Student: A phenylalanine juts from a helix in the middle of this site. It belongs to our target, a histidine phosphatase family protein from Halobacteria archaeon AArc-m2/3/4.

Target sequence: MSTVVVVRHGETAWTRDGRVQGWAPVPLTERGRTQARRTGDYLATAFEIDRLVSSDLLRCFETASLVGERLDPAVRFRTDPAWRERDFGLYQGLADRTIDEVLRPRLESDASGPNPAPESGPGPLIENARGESWVDVHRRVLEAWASLVDSLEGETVAIVTHTGPITNLLAEIEGLDPADPAAVPCDVGSVHVVDVDTDAGPRVVRQNVLEHLRR

Starting minibinder: MTKKDMKIGRKIFRYMYEAGLGDEEAAKKAIELIKKNKDNEELGSTLLGAFYAYANNEITYNYVKKYLKYAKKFDDEGADKVLKKLEEKKKKQ

Co-folded model of the target and the binder:
């Protein structure tokens, strides 16, 4: 039995303001840094973390660094770009409410490709929007997951990542629709726990844990 | 990476972000820390990968370009290598 603990990064100014982040290098707020430290304290108390992996985007690297300060010095830390958020291209910085349909991780068609032009967004930037499709994100996240699972030998691994990877991973494990916002809630600073049995496979045992952030 | 490596990396990332907003002194600090840690291949690979990811996006490209402009004053060879890769990628797009 191995355990994988999946963490969404702490607050940034853009999560607070409801703006699309993607690959933008937005740092944690002071509150986001506090959330990361509390997450680290929680992980150190609730688990025996053997490895720490994070997205290499600033908000996740910073979260993982602060989490790691709370963990056993022997814990090895690595970054893996497979755990990045979706590259939202030219949508980055826009209010997420204005492009809600683009934000939903629909996997039913690869025909849309990278970011389609939204009907109500900025005209010139929309026509040249680049980035990834949700199918691209799904594929790279699940390939990284499969590789991680193959390497597990009764270990506990923490992964610091973003909403897109968490939603797609947990929905895949549980056979849920990642585009349904009620299926995989994923708040800032949340912790999600997956048990991996060699025979039975992965199972989500806790999701959207937020109790460590309340005081 | 070790806890020390992660702390150093976090400082470098924040200085690079500040430099991208126009803070030339932050760019100097980032380059000084990068040079002091040049033999740490894992940290270097992490920083380069994330930096290249930021450069692949039209919105974040100007942030990276501004950082590199300042960084060239302090590490000309490294900045030029990255700038050449970015310009080649823009031409293909």
């Amino acid at each position: 039995m191995s355990t994988v603990v999946v963490v969404r990064h702490g607050e940034t100014a853009w999560t607070r303001d409801g703006r699309v982040q993607g690959w933008a290098p937005v740092p944690l707020t002071e509150r986001g840094r506090t959330q990361a430290r509390r997450t680290g304290d929680y992980l150190a108390t609730a688990f025996e973390i053997d490895r720490l992996v994070s997205s290499d985007l600033l908000r996740c690297f910073e979260t993982a660094s602060l989490v790691g300060e709370r963990l056993d010095p022997a814990v090895r830390f690595r970054t893996d770009p497979a755990w990045r958020e979706r590259d939202f291209g030219l949508y980055q910085g826009l209010a997420d409410r204005t492009i809600d349909e683009v934000l939903r991780p629909r996997l039913e068609s690869d025909a849309s490709g990278p970011n389609p032009a939204p009907e109500s967004g900025p005209g010139p930037l929309i026509e040249n929007a680049r980035g990834e499709s949700w199918v691209d994100v799904h594929r790279r996240v699940l390939e990284a997951w499969a590789s991680l699972v193959d390497s597990l030998e009764g270990e506990t691994v923490a992964i610091v990542t973003h909403t897109g990877p968490i939603t797609n991973l947990l929905a895949e494990i549980e056979g849920l629709d990642p585009a349904d916002p009620a299926a995989v809630p994923c708040d800032v600073g949340s912790v999600h726990v997956v048990d991996v049995d060699t025979d039975a496979g992965p199972r989500v045992v806790r999701q959207n844990v937020l109790e460590h952030l309340r005081r | 990476m070790t806890k020390k490596d992660m702390k150093i990396g976090r400082k470098i990332f924040r200085y690079m972000y500040e430099a991208g907003l126009g803070d030339e002194e932050a760019a100097k600090k980032a380059i000084e820390l990068i040079k002091k840690n040049k033999d740490n291949e894992e940290l270097g690979s992490t920083l380069l990968g994330a930096f290249y990811a930021y450069a692949n996006n039209e919105i974040t490209y100007n942030y990276v370009k501004k950082y590199l402009k300042y960084a060239k004053k302090f590490d000309d060879e490294g900045a030029d290598k990255v700038l050449k890769k970015l310009e080649e990628k823009k031409k293909k797009q």

How do they meet?

Tutor: The binder's first and third helices lie against that residue, Phe61, and its neighbours. All structures and binding effects here are predictions and may be mistaken.

Student: The first trial combines Tyr54Phe and Glu58Gln. What happens?

Tutor: Predicted affinity is lower. Tyr54, in helix 3, touches target Pro25 and hydrogen-bonds to the backbone of target Leu58, which phenylalanine cannot do. Glu58, in helix 4, rests on target Leu90. The variant has no reliable pose, so the cause is uncertain.

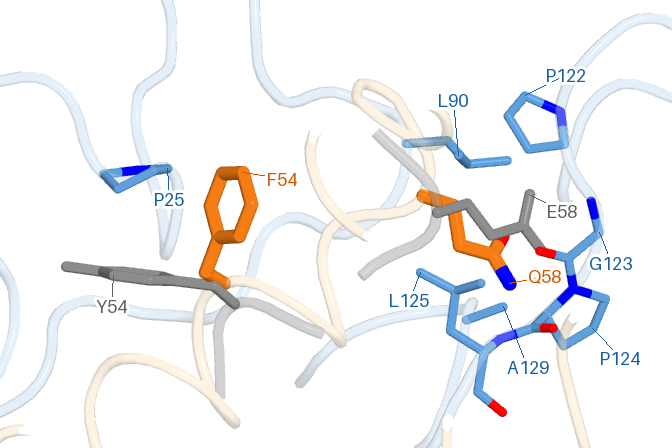
Tyr54Phe and Glu58Gln near target Pro25 and Leu90, with old side chains gray, new ones orange and target residues blue. Here and below, any dashes link polar atoms that lie close in one sampled model; only those that persist from model to model count as bonds in the text.

Student: What about Arg14His with Gly49Val?

Tutor: They are predicted to be very damaging, leaving no dependable pose. Arg14, in helix 1, forms a salt bridge with target Glu62. Gly49, in helix 3, bonds through its backbone to target Arg84, where branched valine may not fit.

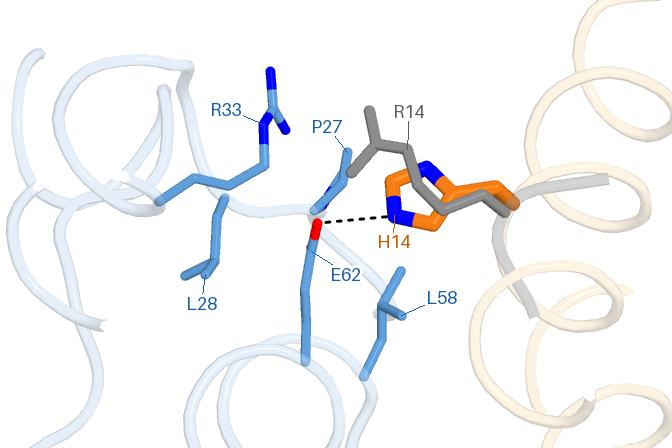
Arg14His near target Pro27, Arg33 and Glu62.

Student: And Arg14Glu with Tyr17Lys?

Tutor: This is predicted to bind far more weakly, without a credible placement. Glutamate could repel target Glu62, while lysine removes a helix 1 ring that lies against target Pro25 and Pro27.

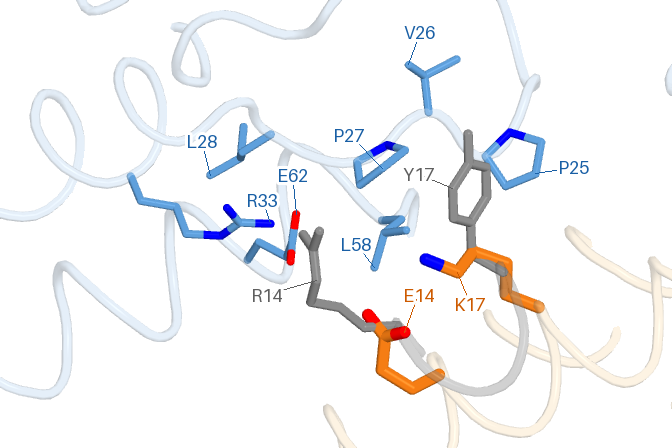
Arg14Glu and Tyr17Lys near target Pro25, Pro27 and Glu62.

Student: Arg14Leu with Tyr63Phe?

Tutor: The pair is expected to enhance affinity and becomes the baseline. Leu14 gives up the salt bridge but nestles against target Leu58 and Glu62, without placing a positive charge beside target Arg33. That may suit this partly nonpolar patch. Position 63, in helix 4, loses its contact with target Pro25, and binder Arg10 exchanges its bonds to target Ser65 and Glu69 for packing on Phe61. Neither replacement can be credited alone.

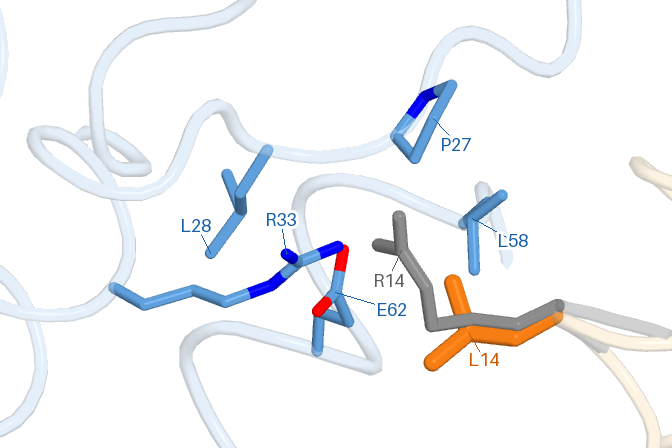
Arg14Leu near target Arg33, Leu58 and Glu62.

Student: Met6Thr with Lys92Arg?

Tutor: They are predicted to be harmful. Met6, in helix 1, reaches target Ala64, Ser65 and Phe77; shorter threonine misses Ala64, perhaps filling the space less well. Either residue at position 92, in helix 5, only grazes the target.

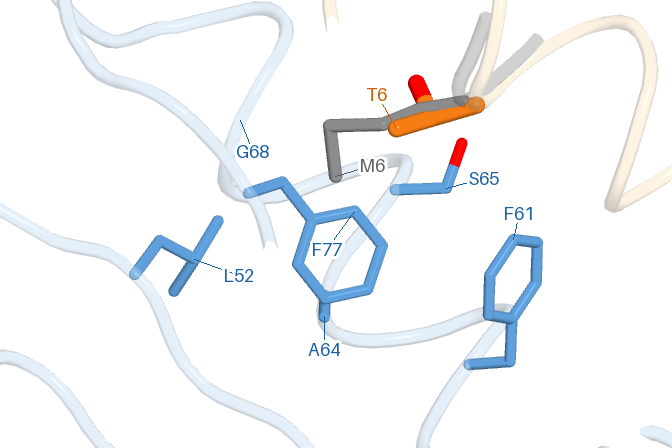
Met6Thr near target Ala64, Ser65 and Phe77.

Student: Leu21Glu with Ala50Ser?

Tutor: These are predicted to be advantageous, and both enter the baseline. In helix 3, Ala50 only brushes target Asp56 and Arg84, whereas serine's hydroxyl hydrogen-bonds to Asp56. That is the likelier explanation, since position 21, in helix 1, makes no lasting target contact either way.

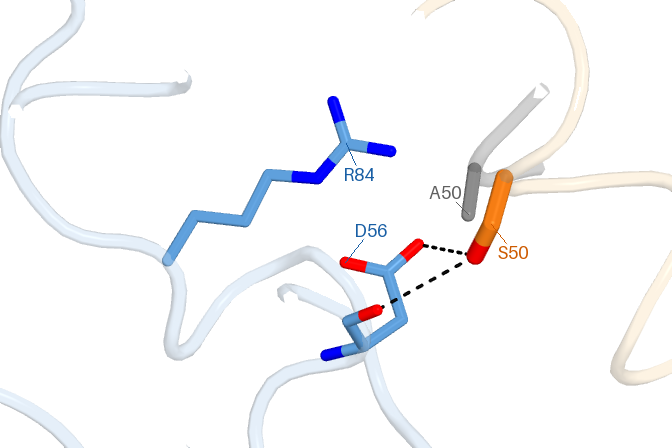
Ala50Ser near target Asp56 and Arg84.

Student: Leu14Glu with Thr46Tyr?

Tutor: Predicted affinity is much lower, and the pose is unresolved. Glutamate would put a negative charge beside target Glu62, where leucine packs. In helix 3, a bulky ring replaces the small threonine lying against target Thr79.

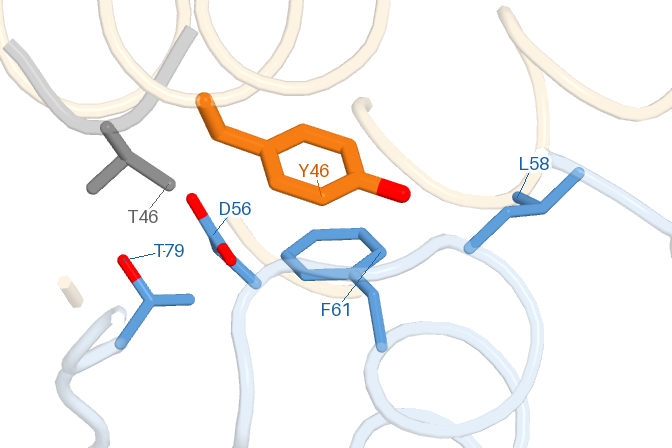
Thr46Tyr near target Asp56, Phe61 and Thr79.

Student: Met1Gln with Arg10Ala?

Tutor: They are expected to reduce affinity sharply, with no trustworthy pose. Met1, at the binder's tip, covers target Phe61 and Phe77. Arg10, in helix 1, stretches across target Phe61, Ser65 and Leu66 and now pairs with Glu62. Glutamine is more polar than methionine, and alanine lacks arginine's reach and charge, so both could contribute.

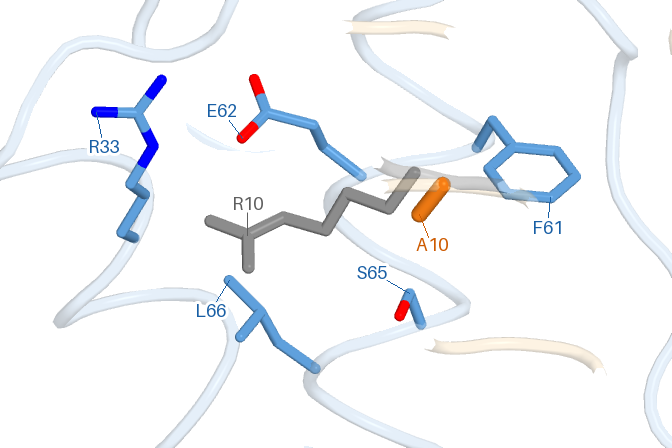
Arg10Ala, laid onto the earlier design's pose, near target Phe61, Glu62 and Leu66.

Student: Arg10Thr with Thr46Tyr?

Tutor: The variant is predicted to bind much more weakly. Thr10 touches only target Glu62, with no salt bridge. Tyr46 adds contacts with target Asp56 and Phe61, but binder Phe13 loses Phe61, suggesting that the ring displaces existing packing.

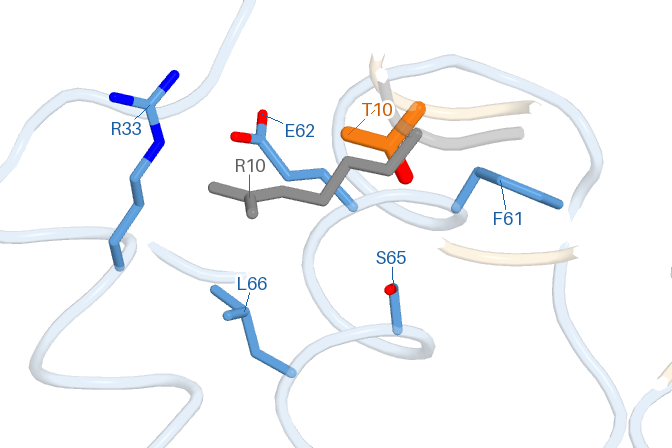
Arg10Thr near target Phe61, Glu62 and Ser65.

Student: Met6Glu with Phe13Val?

Tutor: That is predicted to be highly damaging, and no clear pose emerges. Glutamate would bring charge against target Ala64 and Phe77, while valine removes the helix 1 ring that meets target Leu58 and Phe61.

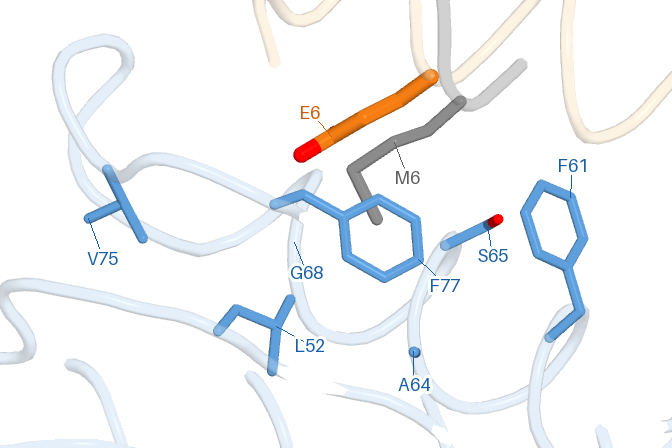
Met6Glu near target Ala64, Ser65 and Phe77.

Student: Gly49Ser with Lys65Glu?

Tutor: The combination is predicted to be helpful and becomes the baseline. Ser49 keeps the backbone bond to target Arg84 and adds a hydrogen bond to target Asp56, which plausibly favors a small donor here. Binder Thr46 also gains a hydrogen bond to target Thr79, though Phe13 slips off target Leu58. Binder position 65, in helix 4, has no stable target contact before or after.

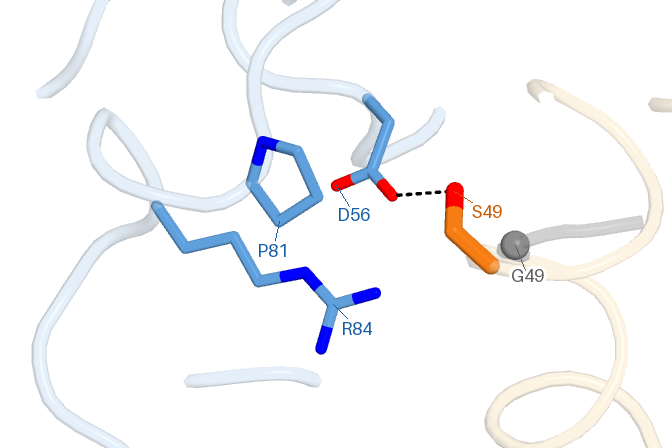
Gly49Ser near target Asp56, Pro81 and Arg84.

Student: Phe13Tyr with Glu88Lys?

Tutor: Predicted affinity is lower. Tyr13 keeps target Phe61, adds Leu58 and hydrogen-bonds to the backbone of Asp56. Lys88, in helix 5, removes a negative charge near target Glu127. Both look favorable, so the contacts do not explain the result.

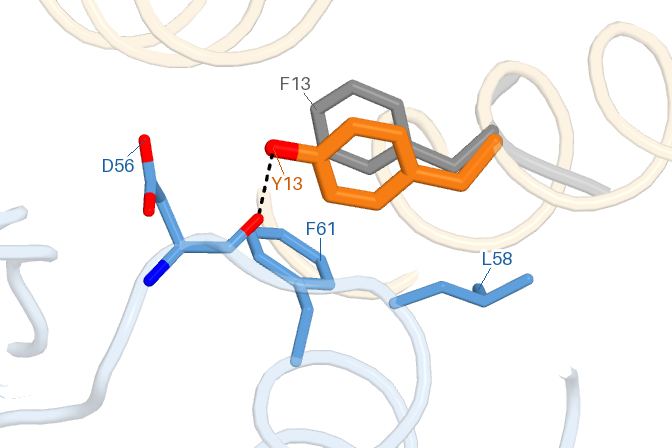
Phe13Tyr near target Asp56, Leu58 and Phe61.

Student: Met6Lys with Lys92Met?

Tutor: They are expected to reduce affinity greatly, leaving the pose uncertain. Lysine, like glutamate, would put charge into methionine's largely nonpolar seat. In this baseline, Lys92 lies against target Ile126 and bonds to the backbone of Glu127, a bond methionine's side chain cannot donate.

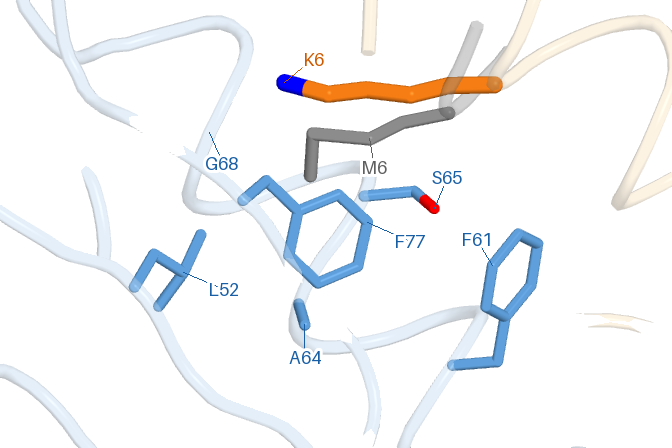
Met6Lys near target Ala64, Ser65 and Phe77.

Student: Thr46Phe with Ser50Arg?

Tutor: The pair is predicted to be very harmful. Phe46 gains packing on target Asp56 and Phe61 but loses the hydrogen bond to Thr79. Arg50 forms a salt bridge with target Asp56, yet sits near positive Arg84, and binder Ser49 loses its bonds to both. Large side chains probably crowd this polar patch.

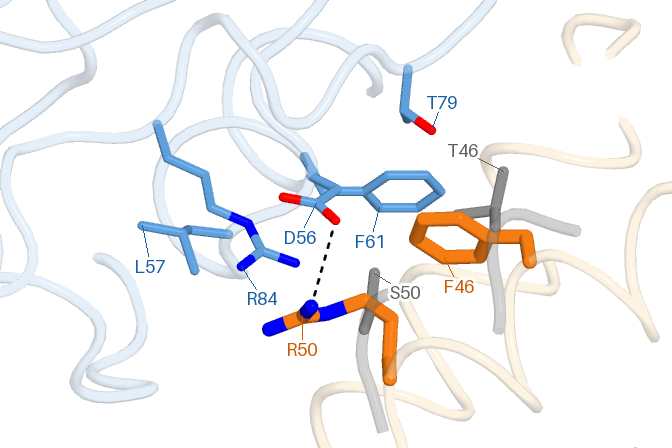
Thr46Phe and Ser50Arg near target Asp56, Thr79 and Arg84.

Student: Lys3Arg with Arg10Asp?

Tutor: Predicted affinity is far lower, with no convincing pose. Lys3, in helix 1, bonds to the backbone of target Gly68, Glu69 and Leu71 at a helix end, where arginine might fit differently. Asp10 would face target Glu62 with the same charge.

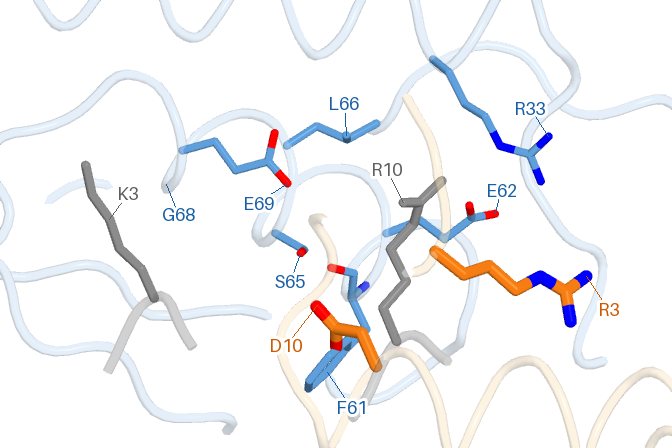
Lys3Arg and Arg10Asp, laid onto the earlier design's pose, near target Glu62, Gly68 and Glu69.

Student: Lys7Leu with Arg10Gln?

Tutor: This is predicted to bind much more weakly. In helix 1, Lys7 rests on target Glu69, which leucine scarcely reaches. Gln10 keeps target Phe61 and hydrogen-bonds to Glu62, but loses the salt bridge, Ser65 and Leu66. Length and charge both seem to matter.

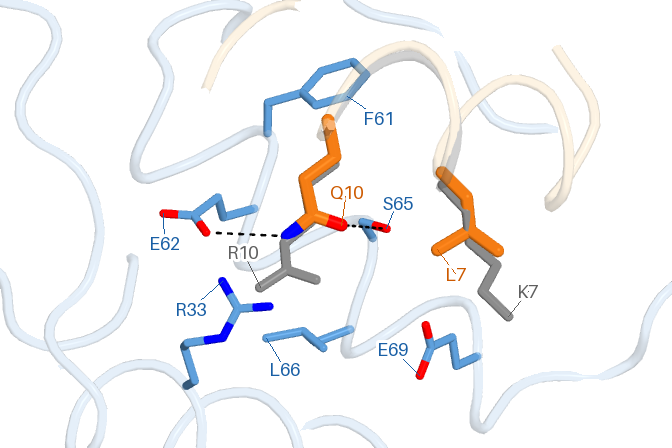
Lys7Leu and Arg10Gln near target Glu62, Leu66 and Glu69.

Student: Which design comes out best?

Tutor: The one carrying Arg14Leu, Leu21Glu, Gly49Ser, Ala50Ser, Tyr63Phe and Lys65Glu. It is predicted to bind far more tightly than the start, with a confidently modelled interface.

Final sequence: MTKKDMKIGRKIFLYMYEAGEGDEEAAKKAIELIKKNKDNEELGSTLLSSFYAYANNEITYNFVEKYLKYAKKFDDEGADKVLKKLEEKKKKQ

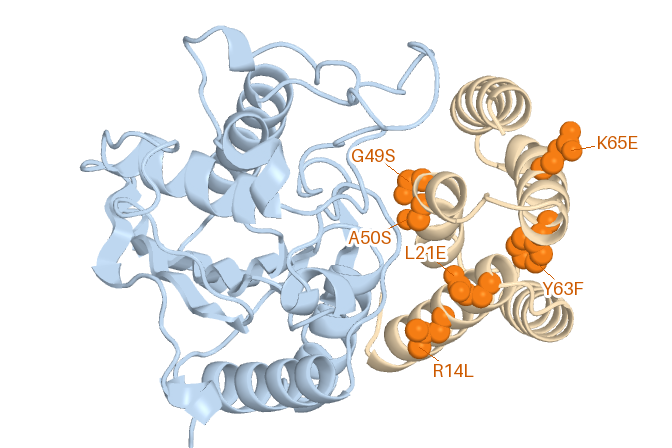
The final complex, with the target pale blue, the binder pale orange and side chains that differ from the start as orange spheres.

Student: What does this target want from a binder?

Tutor: The predictions favor nonpolar side chains, Met1, Met6, Phe13 and Leu14, over target Phe77, Phe61 and Leu58. They favor long, positive Arg10 at target Glu62, and Lys3 at the helix end around target Gly68. Small hydroxyl residues suit the polar patch: Thr46 for target Thr79, and Ser49 and Ser50 for target Asp56. Tyr54 stays against target Pro25 and Leu58.

Because replacements come in pairs, individual preferences remain inferences. Still, the predictions argue against charge at binder position 6, acids at 10 or 14, shorter side chains at 10, and bulk at 46, 49 or 50.